Tuning a nanobody against an Acinetobacter immunity protein

The starting design is a nanobody set against a mostly helical patch of a colicin D immunity protein domain-containing protein from Acinetobacter.

Target: MPPMTENQVKFFLYDSIFTIAQKLELQTDDLQCTDKSLKLFVQKIVEKNTSVGHALENFIEKYLEWFKLLEKEPTYPITQTDLDIISARDAAQQALRSAYQTL

Starting nanobody: QVQLVESGGGLVQSGDSLRLSCTASGRFSGILILGWYRQAPGKRRELVADINFLGKTDYADSVKGRFTISRDNTKDTVYLQMNSLKPEDTAVYYCNAFVLSGFGSYWGKGTQVTVSS

This is the structural model for those sequences.
Amino acid sequence: MPPMTENQVKFFLYDSIFTIAQKLELQTDDLQCTDKSLKLFVQKIVEKNTSVGHALENFIEKYLEWFKLLEKEPTYPITQTDLDIISARDAAQQALRSAYQTL
Amino acid sequence: QVQLVESGGGLVQSGDSLRLSCTASGRFSGILILGWYRQAPGKRRELVADINFLGKTDYADSVKGRFTISRDNTKDTVYLQMNSLKPEDTAVYYCNAFVLSGFGSYWGKGTQVTVSS
Repeated sequence: MPPMTENQVKFFLYDSIFTIAQKLELQTDDLQCTDKSLKLFVQKIVEKNTSVGHALENFIEKYLEWFKLLEKEPTYPITQTDLDIISARDAAQQALRSAYQTL
Repeated sequence: QVQLVESGGGLVQSGDSLRLSCTASGRFSGILILGWYRQAPGKRRELVADINFLGKTDYADSVKGRFTISRDNTKDTVYLQMNSLKPEDTAVYYCNAFVLSGFGSYWGKGTQVTVSS
């Protein structure tokens, strides 16, 4: 699996949270790309819209499981568990997109 | 770069408790996952427990109900409360952090936990 850069990780986390927060009309002036700020805004999104907020939480969880896969040595065979992690990330991303479209 | 410092290991008897702690320091914008792995002699390193920045936890089946992971985000510190320790928990316990600012993870040097019968 190709390695992800710092910018790619920030794009998936920060951009998703920023875009949803803006669509929900939350103030985003103080949103920063730090774990504390990202967590706070996820909580604000859940409070504002539980459906999209829980879809976002699940997406982040599955994304982080995917991120852990990127550390595996390339010589190890891809297991069924690895494929299930990839599939779960894709499903969570689609569920988040579907929830976002209802806003 | 990130430095991880573990503490709290030691020699205890079966049924005892121990609390491990690990503090992250250095240059990073955030820590996405903090956790504990362990390695006994002749065995592969295995996940014990981790916790992500949203508070979601994951545990190895062998420790569920006995071990509890927690995270203090204000101190960039993770704790592992190990109750009802068994001789099979004997291992070097390593702290691990996945940071927001880069690909990959950082490892501590490890702390020995030895559980006698």

Numbering runs sequentially along each chain, not by an antibody scheme. The nanobody's L32, I33, F53 and L54 cover a greasy surface that includes the target's L13, L38, V42, I60 and L64. Its D50, K56 and R71 form salt bridges with target K68, E61 and D35 respectively, while CDR3 reaches target C33, T34, F67 and E71.

Every structure here, and every gain, loss or tie, is computed rather than measured. Each step mutates the nanobody and is compared with the baseline, the best design so far.

1. What do I31->L and F98->L do? In CDR1, I31 hydrogen-bonds through its backbone to target D35; in CDR3, F98 rests against target F67, K68 and E71. Predicted affinity rises, and both mutations enter the baseline. L31 keeps the backbone bond, while L98 retains only F67. The contacts don't explain the gain, and neither mutation can be credited alone.

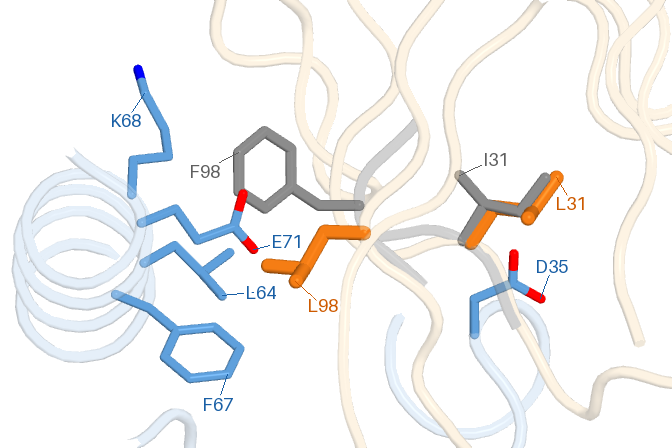
I31->L and F98->L near target D35, F67, K68 and E71, with old side chains gray, new ones orange and target residues blue. Only one of the repeated predictions is pictured each time, with dashes for its possible hydrogen bonds; the text follows the consensus of the predictions, so the two can differ.

2. How about S29->L with G102->H? S29 in CDR1 grazes target C33, T34 and D35, and G102 in CDR3 brushes target E6. The variant comes out far behind in the prediction, with no reliable placement on the target. These small residues may give the loops room or flexibility that larger ones cannot.

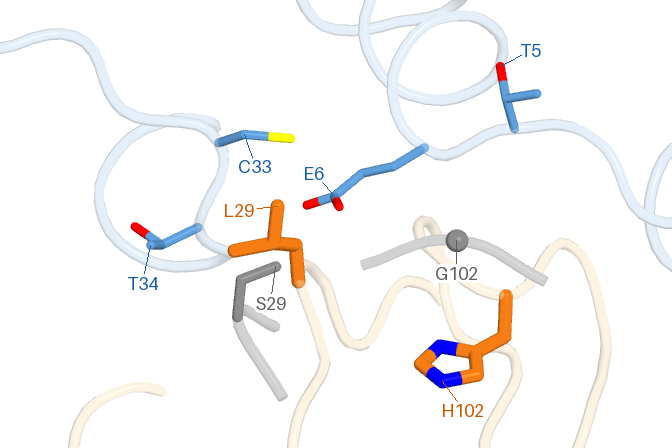
S29->L and G102->H beside target E6, C33 and T34.

3. What happens with D50->W and D58->Y in CDR2? D50 pairs with target K68, while D58 sits near the like-charged target E65. This is expected to be a much weaker binder, and its position is uncertain. Trading a salt bridge for a bulky ring is a plausible cause, though the tyrosine may contribute.

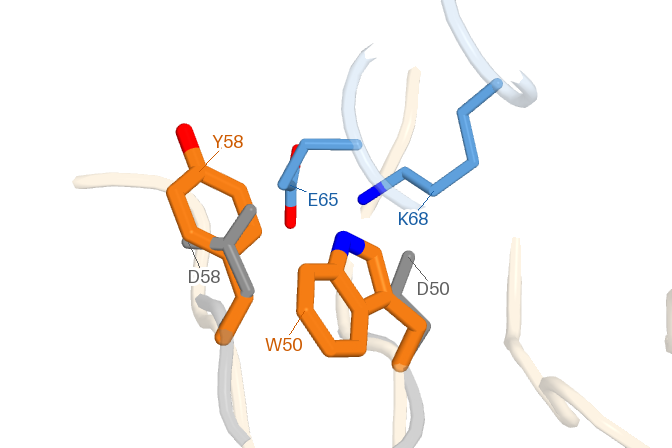
D50->W and D58->Y on the earlier pose, with target E65 and K68.

4. What follows from L31->R and K56->A? L31 makes the backbone bond to target D35, and K56 in CDR2 lies against target E61 in a salt bridge. Predicted affinity falls sharply, leaving no trustworthy binding mode. Alanine cannot keep that charge pair, and arginine may be crowded or repelled near target K36 and K39.

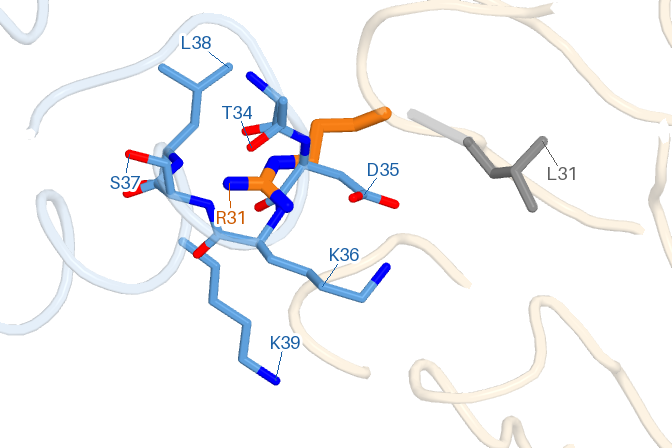
L31->R on the earlier pose, near target D35, K36 and K39.

5. How do F53->V and K56->L fare? F53 in CDR2 nestles among target D35, L38, K39, I60 and L64, and K56 pairs with target E61. The combination is predicted to be very harmful, and no clear pose emerges. Valine probably underfills the ring's space, while leucine offers the glutamate no opposite charge. Either could be responsible.

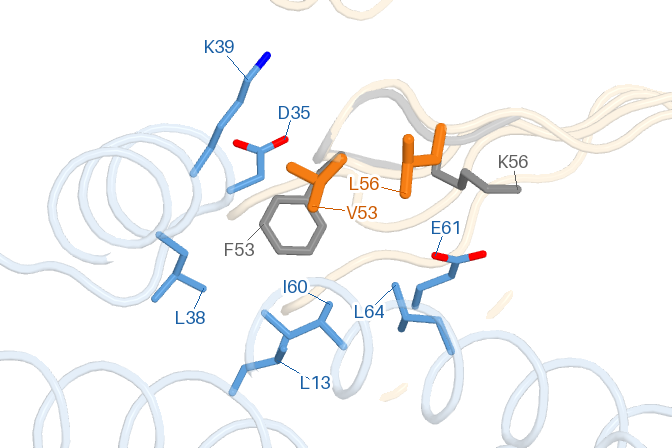
F53->V and K56->L on the earlier pose, with target L38, I60, E61 and L64.

6. What about D58->E and L100->K? D58 neighbors target E65, and L100 in CDR3 leans on target C33. The variant is far inferior by the score and cannot be placed with confidence. Glutamate preserves the like charge, and lysine may pay a price for bringing a charge to a hydrophobic contact.

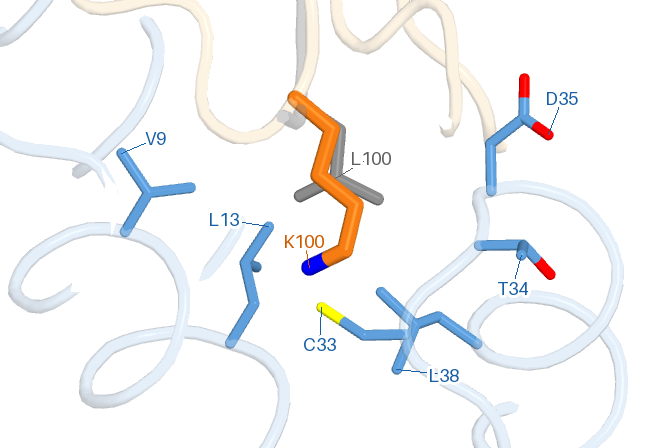
L100->K on the earlier pose, near target V9, L13 and C33.

7. What does L32->F do on its own? This CDR1 leucine sits against target L13 and L64. The result is expected to be a far weaker binder. The nanobody adopts a different pose, with F32 against target F11, F12 and D15, which suggests that the ring fits poorly in the original site.

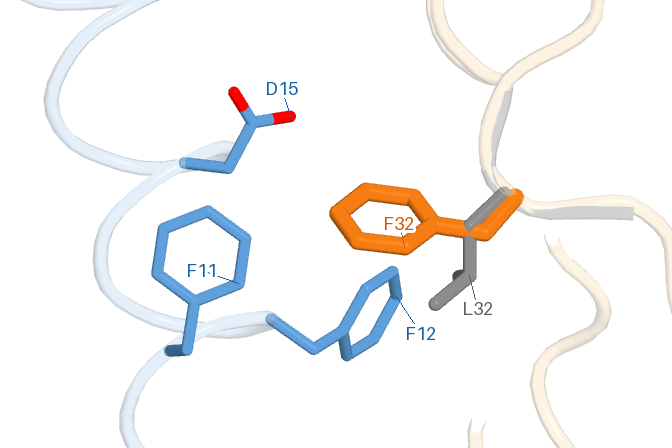
L32->F with the baseline laid onto the variant's pose, beside target F11, F12 and D15.

8. And G104->I? This CDR3 glycine only skims target E71. The mutation is predicted to be harmless but no real help, so the baseline stands. I104 touches target P3, the nanobody's F103 gains target L64, and its D58 is no longer close to target E65. The loop seems able to accommodate a side chain here.

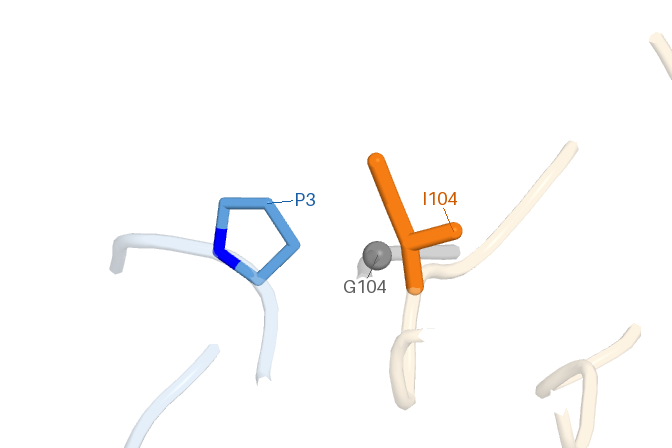
G104->I next to target P3.

9. What comes of D58->N? The aspartate still lies near the negative charge of target E65. The variant comes out ahead in the prediction and becomes the baseline. N58 hardly touches E65, and a neutral amide of similar size probably relieves repulsion. Other shifts may help too: the nanobody's L54 gains target E57, and S101 and S105 gain hydrogen bonds to target E6 and E71, although L98 loosens from target F67.

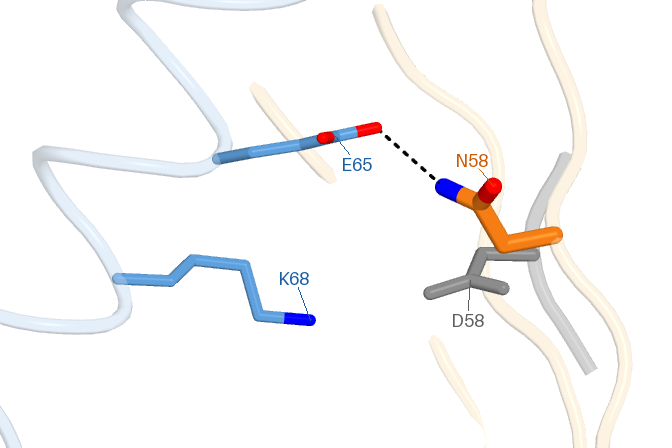
D58->N with target E65 and K68.

10. What is the effect of L31->I and K56->R? L31 holds its backbone bond to target D35, and K56 now simply rests on target E61. Predicted affinity falls. I31 keeps the bond, and R56 forms salt bridges with target E57 and E61. However, the nanobody's N73 and D76 lose their grip on target K36, and S101 loses target E6. Those losses may outweigh the new charge pairs.

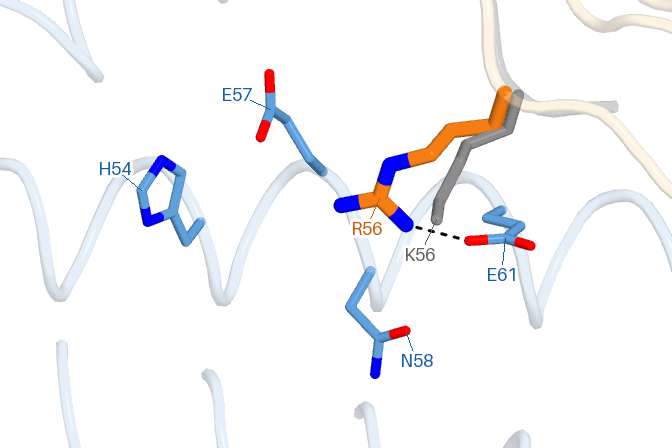
K56->R near target E57 and E61.

11. Where do D50->N and L100->S lead? D50 is bridged to target K68, and L100 lies against target K10 and C33. The variant trails far behind in the prediction, without a dependable pose. Unlike position 58, position 50 has an oppositely charged partner, so neutralizing it probably costs an attraction. Serine also offers much less nonpolar surface than leucine.

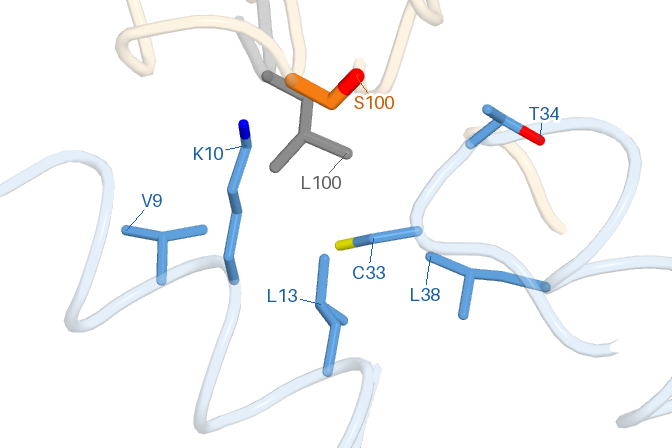
L100->S on the earlier pose, near target K10 and C33.

12. What does L31->H do alone? The leucine's notable contact is its backbone bond to target D35. This is predicted to be severely harmful, and the docking becomes uncertain. Histidine could make the same backbone bond, so that contact doesn't explain the drop. Perhaps an aliphatic side chain supports the loop's shape better.

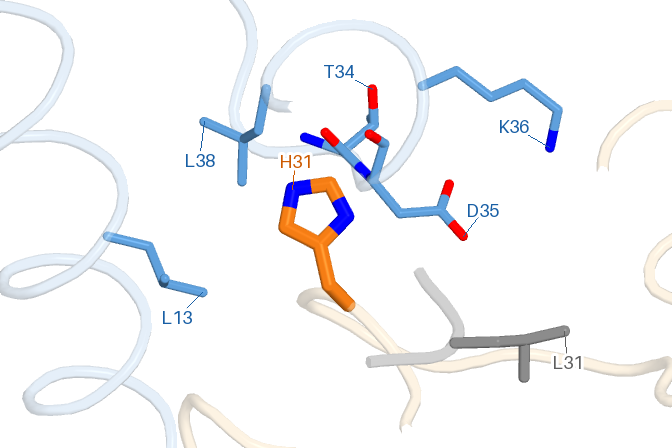
L31->H on the earlier pose, near target T34, D35 and K36.

13. How does L32->M compare? L32 is wedged against target L13 and L64. The variant is expected to be a weaker binder. M32 keeps L64 but swaps L13 for target D35, and the nanobody's S101 and F103 lose target E6. Given step 7, leucine's branched shape appears to matter beyond its hydrophobicity.

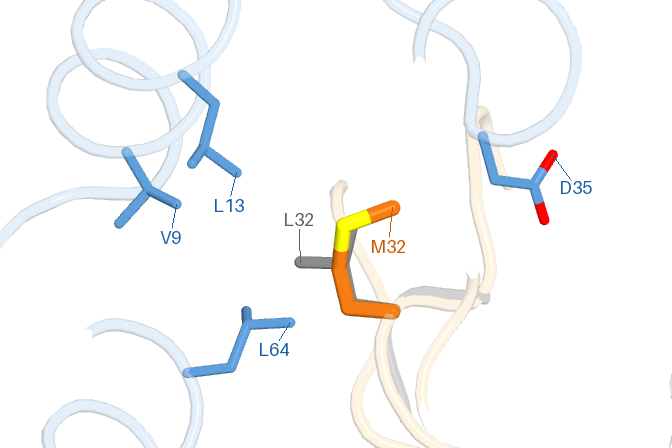
L32->M among target L13, D35 and L64.

14. What about L31->F together with L32->R? L31 supplies the backbone bond to target D35, and L32 contacts target L13 and L64. Predicted affinity drops steeply, and no convincing complex forms. Burying a charge among leucines is probably costly, though the ring at 31 may share the blame.

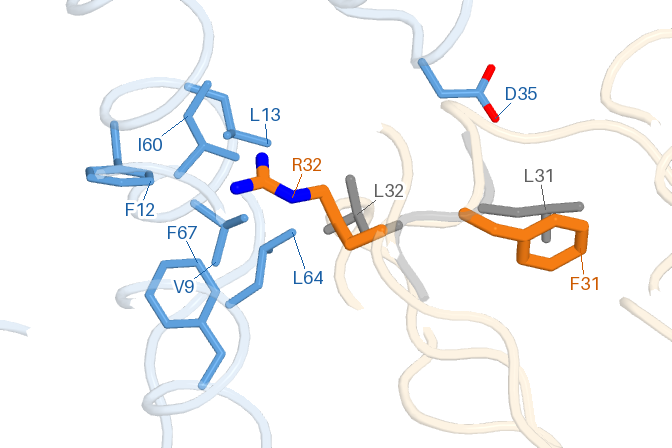
L31->F and L32->R on the earlier pose, with target L13, D35 and L64.

15. What happens with L98->Y and G104->R? In CDR3, L98 now only brushes target F67, K68 and E71, and G104 grazes E71. The pair is superior by the score and joins the baseline. Y98 lies against K68, while R104 scarcely meets E71 and forms no salt bridge. The nanobody's F103 gains target L64 and K68, and L100 gains target T34; L32 and N52 lose L64, and S101 loses target E6. Better CDR3 packing may explain the gain, but neither mutation is tested alone.

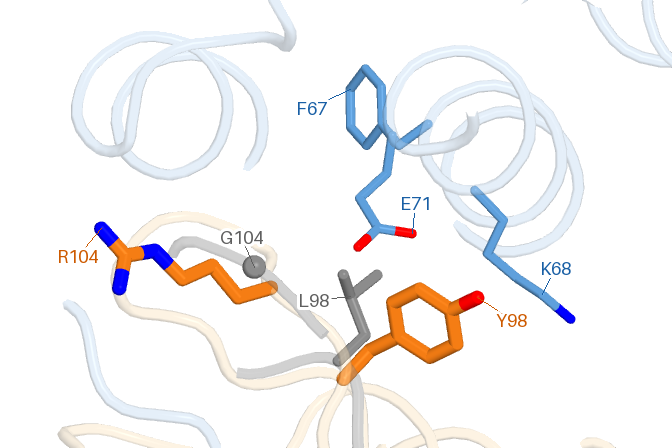
L98->Y and G104->R beside target F67, K68 and E71.

16. How do G30->E and L32->P turn out? In CDR1, G30 lightly touches target D35, and L32 rests on target L13. The variant comes out far behind in the prediction, with its placement unresolved. Glutamate may repel D35, and proline may distort the loop while giving up leucine's reach.

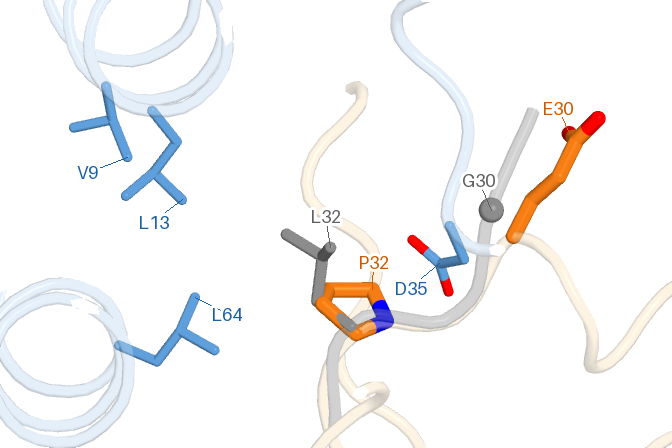
G30->E and L32->P near target L13, D35 and L64.

The best design is the one from step 15, carrying I31->L, D58->N, F98->Y and G104->R. It is expected to be a much stronger binder than the start, and its interface is predicted with confidence.

Final nanobody: QVQLVESGGGLVQSGDSLRLSCTASGRFSGLLILGWYRQAPGKRRELVADINFLGKTNYADSVKGRFTISRDNTKDTVYLQMNSLKPEDTAVYYCNAYVLSGFRSYWGKGTQVTVSS

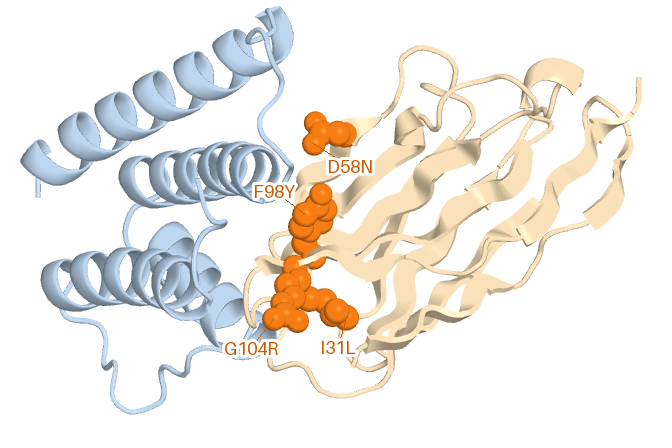
The final complex, with the target pale blue, the nanobody pale orange and side chains that differ from the start as orange spheres.

So what does this target want? The predictions favor a closely fitted hydrophobic center: the nanobody's L32 on target L13, F53 and L54 around target I60, and I33 and F103 on target L64 and K68. L100 covers target K10, C33 and T34, and Y98 adds a ring against K68. Leucine is favored at 31, where the backbone bonds to target D35.

Around that center, the predictions favor matched charges, with the nanobody's D50, K56, R71 and D76 facing target K68, E61, D35 and K36 respectively. Near target E65, a neutral asparagine at 58 is preferred to aspartate, while position 104 has room for a large side chain.

The clearest things to avoid are histidine at 31 and phenylalanine or methionine at 32, each predicted to be harmful alone. The evidence is less direct for enlarging 29, 30 or 102, shrinking F53, making 100 polar, or removing the charge at 50 or 56, because those mutations are tested only in pairs.